# Minibinder interface swaps against a DUF2267 protein

The target was a DUF2267 domain-containing protein from Ohtaekwangia sp.

Target sequence: MFEAHEVEARKFVGQVAAEMNQPEDHQTVMRVMTSVFHAIRDVITVEESLHLIAQLPLYIKGLYVTEWHLGEKKKMKDKDDFIESLLLKNDKTGALDFGTDEKALTRTKAVIKVLKRKVSPGLIEKLIAQFPADLKDLWYEDAVAGSPAKSIL

Starting minibinder: SISEYLAKQARELIKMIGKEPNPKKSSKISSSIILLPIILYPDDISYLDEFQKELEEIASKVKRKDNKKRIEFIIYVIKLLKKMQ

Here is the predicted structure of the unmutated complex.
Amino acid sequence: MFEAHEVEARKFVGQVAAEMNQPEDHQTVMRVMTSVFHAIRDVITVEESLHLIAQLPLYIKGLYVTEWHLGEKKKMKDKDDFIESLLLKNDKTGALDFGTDEKALTRTKAVIKVLKRKVSPGLIEKLIAQFPADLKDLWYEDAVAGSPAKSIL
Amino acid sequence: SISEYLAKQARELIKMIGKEPNPKKSSKISSSIILLPIILYPDDISYLDEFQKELEEIASKVKRKDNKKRIEFIIYVIKLLKKMQ
């Protein structure tokens, strides 16, 4: 039972590592994943977090729930708020992991891309609905619109 | 069974959370208690009523505000898990 859970979790981590172009640095990938999960957790309700956790591999559930507590949540309105949230999740490595807007948003999109492969489309729609308008595009690929010349070539 | 083993571990953690004076250890205990009901939810929910009752008793006795808030959050999570089935 636990061996199957470990295999599933390693696959999830490996997929995030590939999306981040960091296939050999799983320590950075794990930190980035944890911070992104906690930032998403701050946006969505506890109820939707529980639905999300139910669809994650066991060890990924473990990363999601660390340091989870009731507290006053700052309402995130835009990407600057979300990036600030990412930076604050780890006071030692936040600037290393998310120190530019491009890096923070690119790494967030990498985690979300893998999450969308694992989690049912219906739940993904519910999560997007709870995100503020400025943050919803984190959940969508912009490959054609964002890079038309590279995509064509 | 694995459910029975995890339920025993959860009961021990529940007893510890009310007594733990160190905030960092208390936070780790809290995260572990939250994770165990999540693991048990799809397989065996019979333990959730017991966990809720035990946590409510501890919450009524705990004097530290931060520990009480953590226990109340765990109770809230358990209530949501029971509603979701």

All structures and binding effects described here were computed, and none was measured.

## The nonpolar faces of helices 2 and 4

The first design made the swaps I34N, L80Q and L81F in the starting binder. I34, on helix 2, lay against target V65 and W68, while on helix 4, L80 touched target V46 and L50, and L81 touched L50. Predicted binding was greatly reduced, so the start remained the running best. The binder shifted, N34 found no lasting partner, Q80 turned to target E47, and F81 stayed on L50. Putting polar amides against nonpolar side chains probably gave up favorable burial.

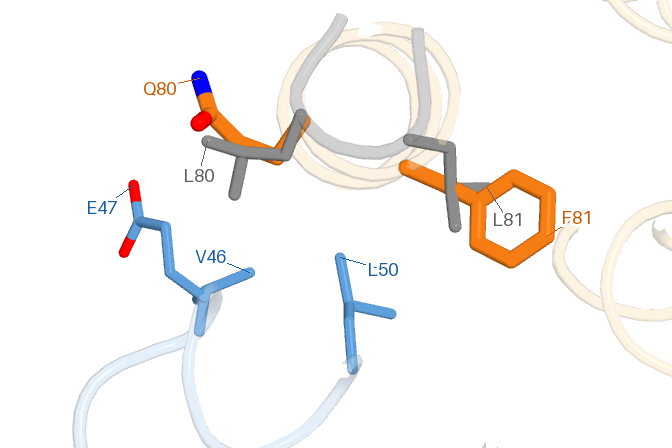
Binder swaps L80Q and L81F near target V46, E47 and L50, with old side chains gray, new ones orange and target residues blue. Each close-up shows one of several predicted models, with close polar atoms joined by dashes; the text counts only contacts that most of the models share.

Next came S31K, I34M and K83L. Binder S31 hydrogen-bonded to the backbone of target E67, I34 covered target V65 and W68, and K83 had no regular partner. This design was expected to be a far weaker binder and was dropped. No reliable pose emerged, leaving the cause uncertain, though a long lysine might fit poorly where serine had approached the target backbone.

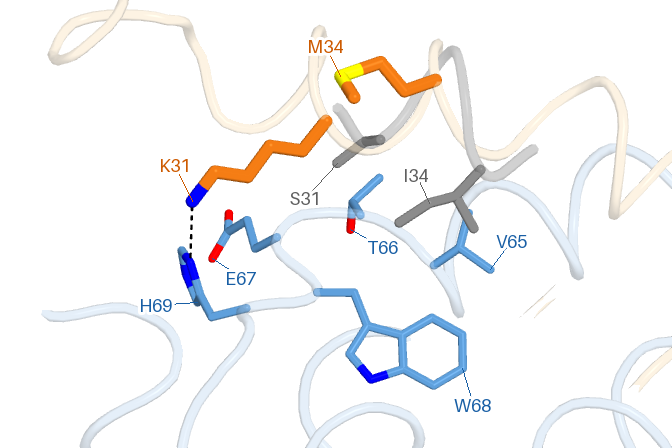
Binder swaps S31K and I34M beside target V65, T66, E67, W68 and H69.

F73L, Y76K and M84Y all altered helix 4. Binder F73 nestled among target V46, W68, H69 and L70, Y76 touched V46, and M84 met L50 and H51. Predicted affinity was much lower, and the start was retained. The complex could not be modelled with confidence, but losing the broad ring at position 73 was one plausible cause.

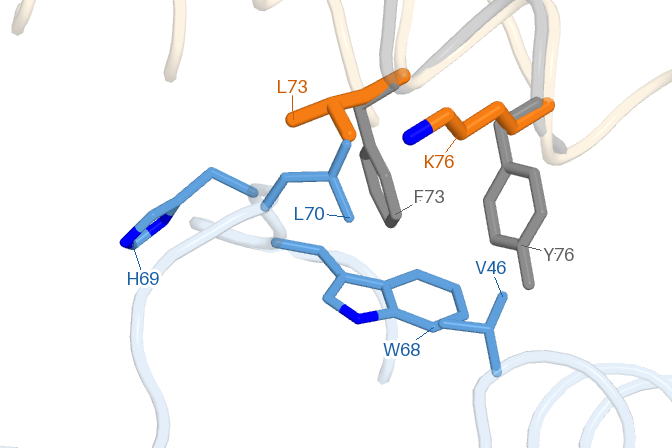
Binder swaps F73L and Y76K, overlaid on the earlier pose, with target V46, W68, H69 and L70.

Another design paired Y76H with L80R, replacing two binder residues that shared target V46, with L80 also reaching L50. The pair was expected to hurt badly and was set aside. Again there was no dependable pose. Arginine is costly to bury against valine and leucine, so position 80 may have needed a nonpolar side chain.

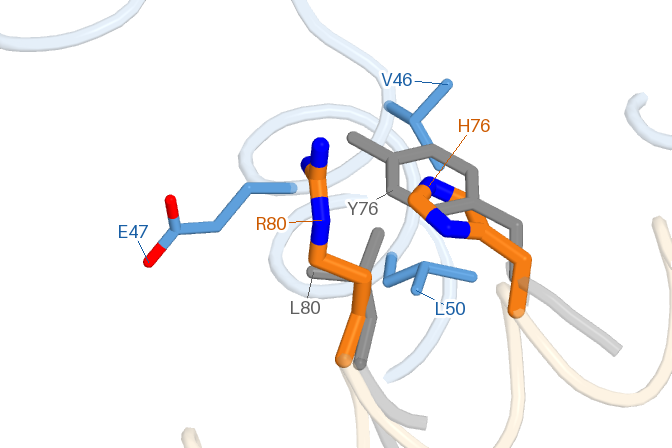
Binder swaps L80R and Y76H near target V46, E47 and L50.

I39V and F73S shortened the binder's contact with target L58 and its ring among target V46, W68, H69 and L70. The design was predicted to bind far more weakly, leaving the running best as it was. In a shifted pose, V39 met target I53 and V65, while S73 kept only L70. Serine probably could not fill the space left by phenylalanine, although I39V may have contributed.

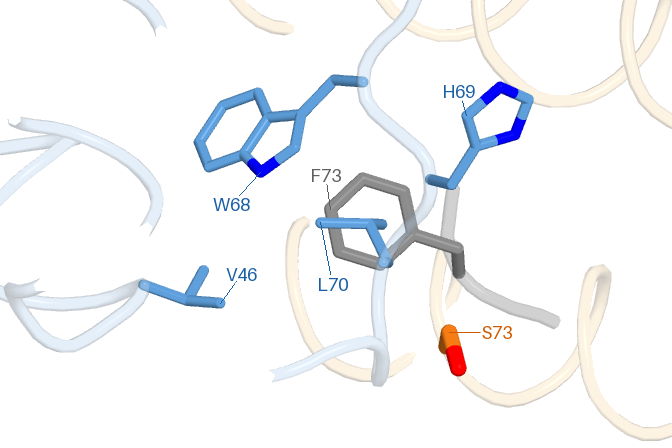
Binder swap F73S among target V46, W68, H69 and L70.

## Positions around the contact surface

Y41A, on helix 2, and V62T, in a loop, replaced binder residues with no persistent target contact. Predicted binding was improved, and this design became the running best. Neither new residue engaged the target, so the contacts did not explain the gain. An effect on the binder's own fold was possible.

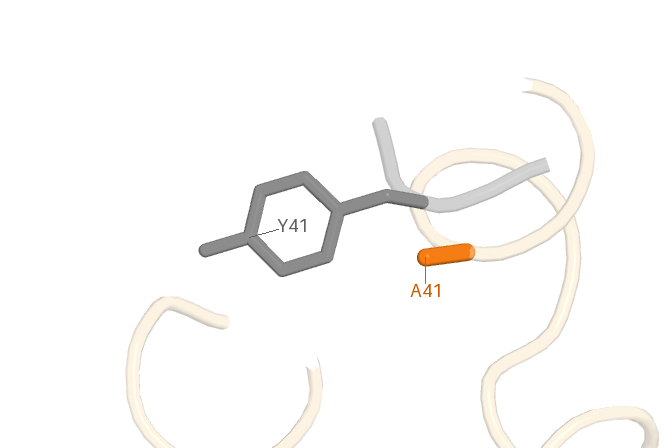
Binder swap Y41A, with no target residue close enough to draw.

K25L, S30M and S60K were then added. Binder S30 grazed target W68, while K25 and S60 had no lasting partners. The combination was expected to hurt and was not kept. None of the new side chains settled against the target, and binder S31 lost its hydrogen bonds to the backbone of target V65 and E67. That disturbance could have accounted for the decline, but it could not be traced to one swap.

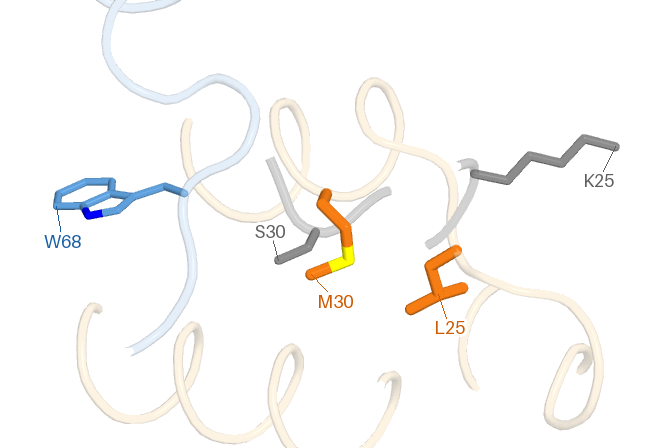
Binder swaps S30M and K25L, shown with target W68.

On helix 3, E54L, I58V and A59L changed binder positions that made no sustained contact with the target. Predicted affinity was higher, and all three were carried into the new running best. The replacements also stayed clear of the target. The leucines might have firmed up the binder's helical bundle, but the interface offered no explanation.

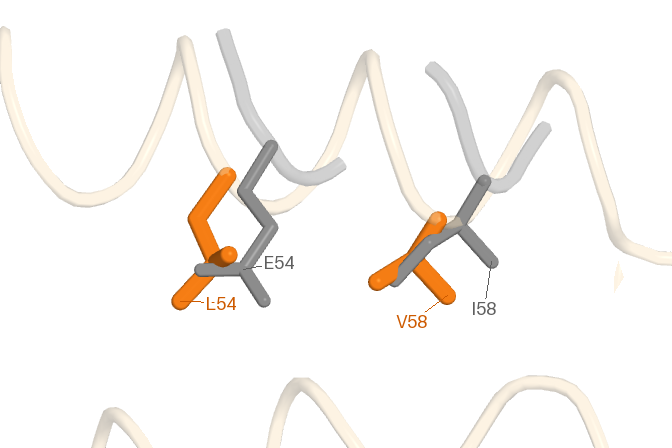
Binder swaps E54L and I58V, with no target residue within drawing range.

## Position 31 and the edges of the interface

The next design combined L6F with Y76F. Binder L6, on helix 1, had no regular target partner, and Y76 rested on target V46. A much weaker binder was predicted, so neither swap was adopted. F76 still touched V46, but F6 reached target F2, the pose moved, and binder S31 lost its hold on target V65 and E67. The new aromatic contact may have drawn the binder out of its earlier position.

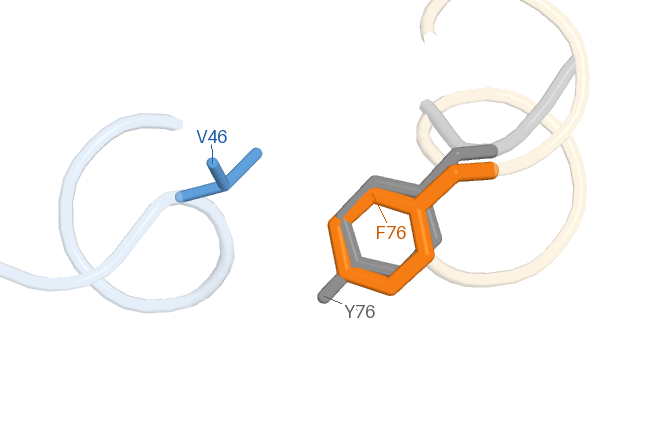
Binder swap Y76F beside target V46.

E20D, S31A and I34L followed. Binder E20 sat in a loop without a target partner, S31 hydrogen-bonded to the backbone of target V65 and E67, and I34 lay on V65 and W68. Predicted binding was sharply reduced, and the running best stood. The pose changed, A31 only brushed target W68, and neither D20 nor L34 held a contact. Alanine lacks serine's hydroxyl and leucine branches differently from isoleucine, so either could have unseated helix 2.

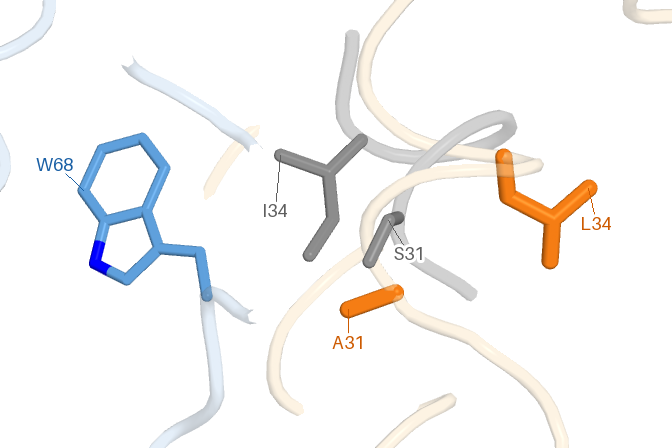
Binder swaps S31A and I34L near target W68, with the old binder overlaid on the new pose.

S31G was tried with L81F, changing the binder's hydrogen-bonding partner for target V65 and E67 and one of its contacts with target L50. These swaps were expected to hurt severely and were discarded. G31 scarcely reached V65, while F81 remained on L50. Glycine removes the hydroxyl and tends to loosen helices, a likely cost, though the bulkier ring at position 81 could also have mattered.

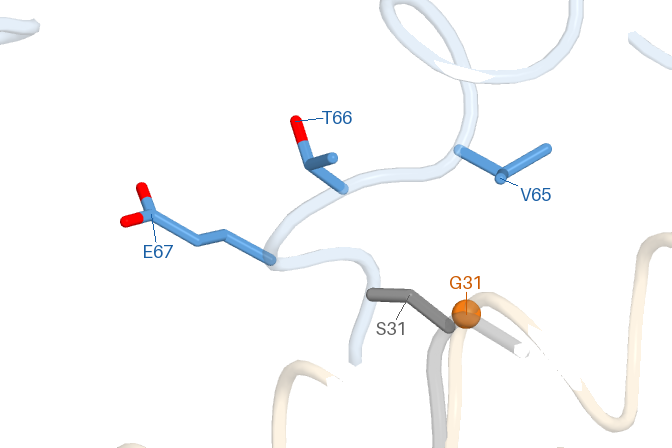
Binder swap S31G next to target V65, T66 and E67.

Another design joined S30M to P37A on helix 2. Binder S30 lightly touched target W68, and P37 had no stable contact. This one was predicted to bind more tightly and became the running best. M30 and binder R70 now lay against target L70, while A37 remained without a partner. Binder S31 lost its bond to target E67 but kept the one to V65, and binder I34 and I38 let go of target W68 and L50, respectively. Since S30M had also appeared in a design with lower predicted affinity, relief of a proline's strain within the helix was an attractive, unproven explanation.

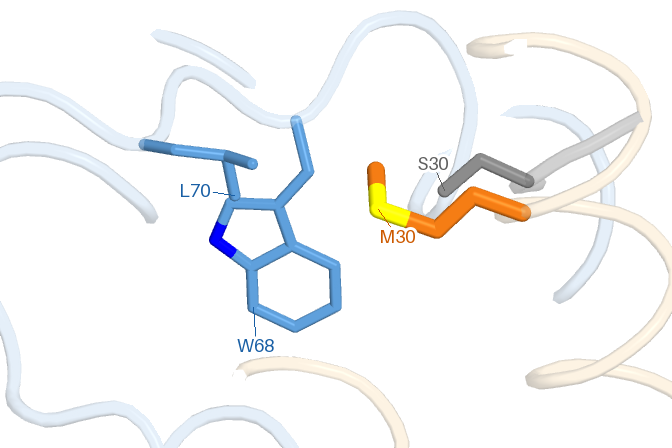
Binder swap S30M with target W68 and L70.

S31P, I39T and K69M came next. Binder S31 was bonded to the backbone of target V65, I39 touched target L58, and K69 skimmed target L70. Predicted affinity was far lower, so the running best was unchanged. P31 sat against V65 and T66 without a hydrogen bond, T39 nearly lost L58, and binder I34 left V65, although M69 gained L70. Proline probably distorted the helix as well as removing the hydroxyl, and threonine offered less nonpolar surface.

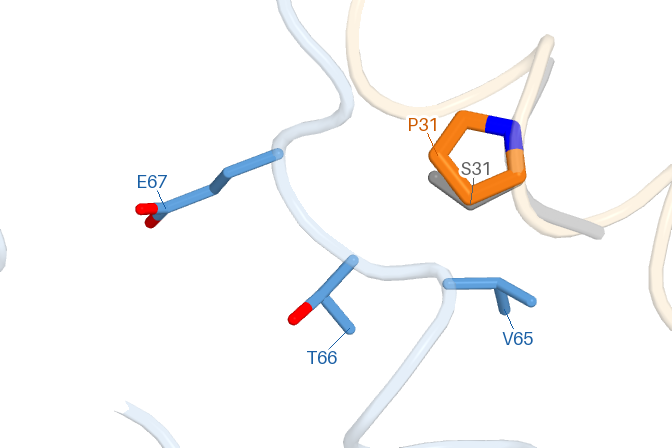
Binder swap S31P alongside target V65, T66 and E67.

## The contacts around target V46, W68 and L70

F73Y and L81Y placed tyrosines on helix 4, where binder F73 touched target V46, W68 and L70, and L81 touched target L50. The result was expected to be a much weaker binder and was not carried forward. Y73 hydrogen-bonded to W68 and kept L70 but lost V46, while Y81 stayed on L50. The new bond may not have repaid the lost nonpolar fit, or position 81 may have been too tight for a ring.

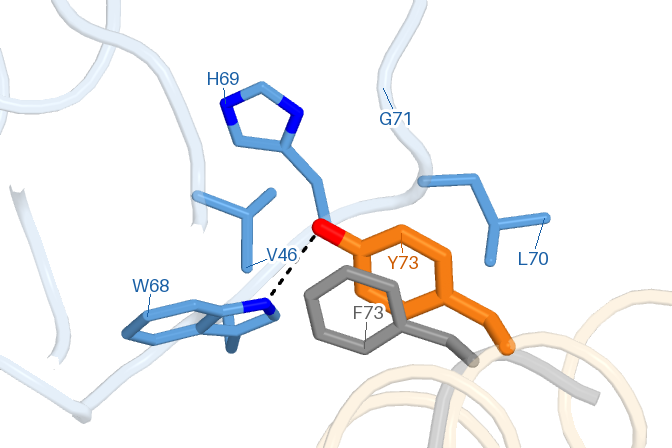
Binder swap F73Y amid target V46, W68, H69, L70 and G71.

K25D and Y76K replaced a binder lysine with no steady partner and the tyrosine on target V46. Predicted binding was essentially unchanged, and the running best was retained. D25 made no lasting contact, and K76 only grazed V46. The ring at position 76 therefore seemed dispensable, suggesting that the accompanying swaps had caused the earlier losses in designs that changed it.

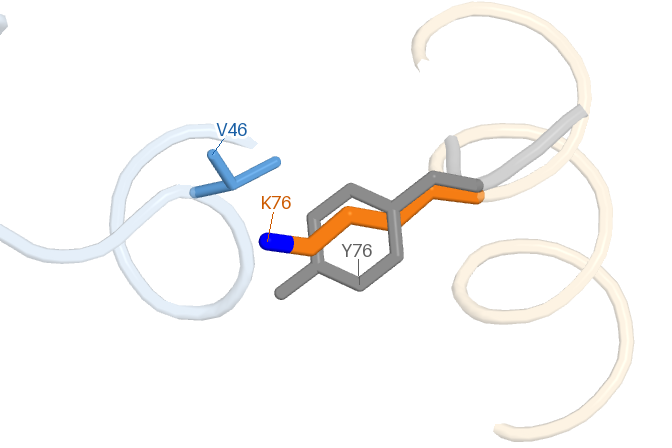
Binder swap Y76K near target V46.

M30S, D49N and S60K restored serine where binder M30 touched target L70 and altered two helix 3 positions without target contacts. Predicted affinity was about the same, so the running best stayed. S30 merely brushed target W68, N49 and K60 found no partners, and binder R70 left target L70. Meanwhile, binder S31, I34 and I38 regained target E67, W68 and L50, respectively. The two arrangements appeared comparable, which pointed toward P37A as the source of the earlier gain.

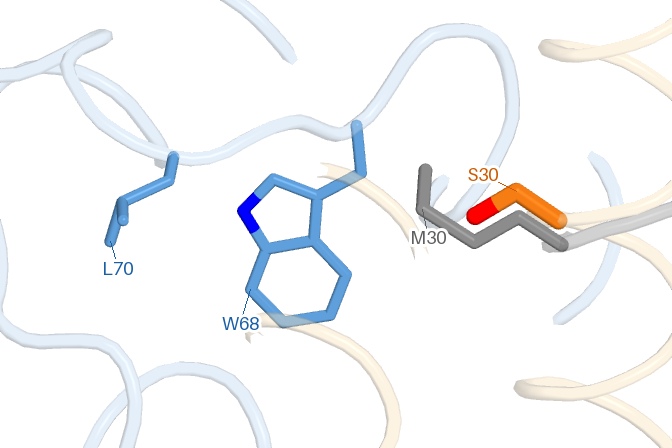
Binder swap M30S with target W68 and L70.

## The interface as a whole

The best design carried S30M, P37A, Y41A, E54L, I58V, A59L and V62T. Its interface was modelled with confidence, and it was predicted to bind far more tightly than the start.

Final minibinder: SISEYLAKQARELIKMIGKEPNPKKSSKIMSSIILLAIILAPDDISYLDEFQKLLEEVLSKTKRKDNKKRIEFIIYVIKLLKKMQ

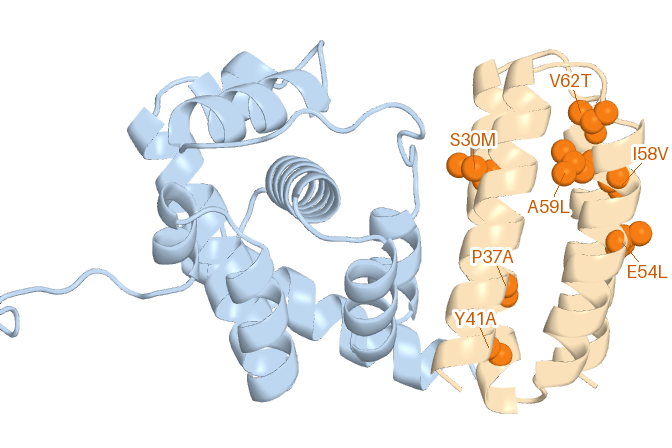
The final complex, with the target pale blue, the binder pale orange and side chains that differ from the start as orange spheres.

The predictions favored a mostly nonpolar face on two binder helices. On helix 2, I34 covered target V65, L35 met K61 and G62, I38 met I53, and I39 met L58. On helix 4, F73 fitted among target V46, W68 and L70, while V77, L80, L81 and M84 gathered around L50. Polar support came from binder S31, bonded to the backbone of target V65, and from a salt bridge between binder K83 and target E47.

Swaps were always made in groups, so preferences at single positions remained inferences. The predictions favored keeping a small hydroxyl side chain at binder position 31, isoleucine at 34 and 39, phenylalanine at 73, and leucine at 80 and 81, with more freedom at 30 and 76. They disfavored designs with polar residues at 34, 39, 73 or 80, or aromatic rings at 6 or 81. The predicted gains came from preserving the central contacts while changing the surrounding scaffold, including replacing the proline within helix 2.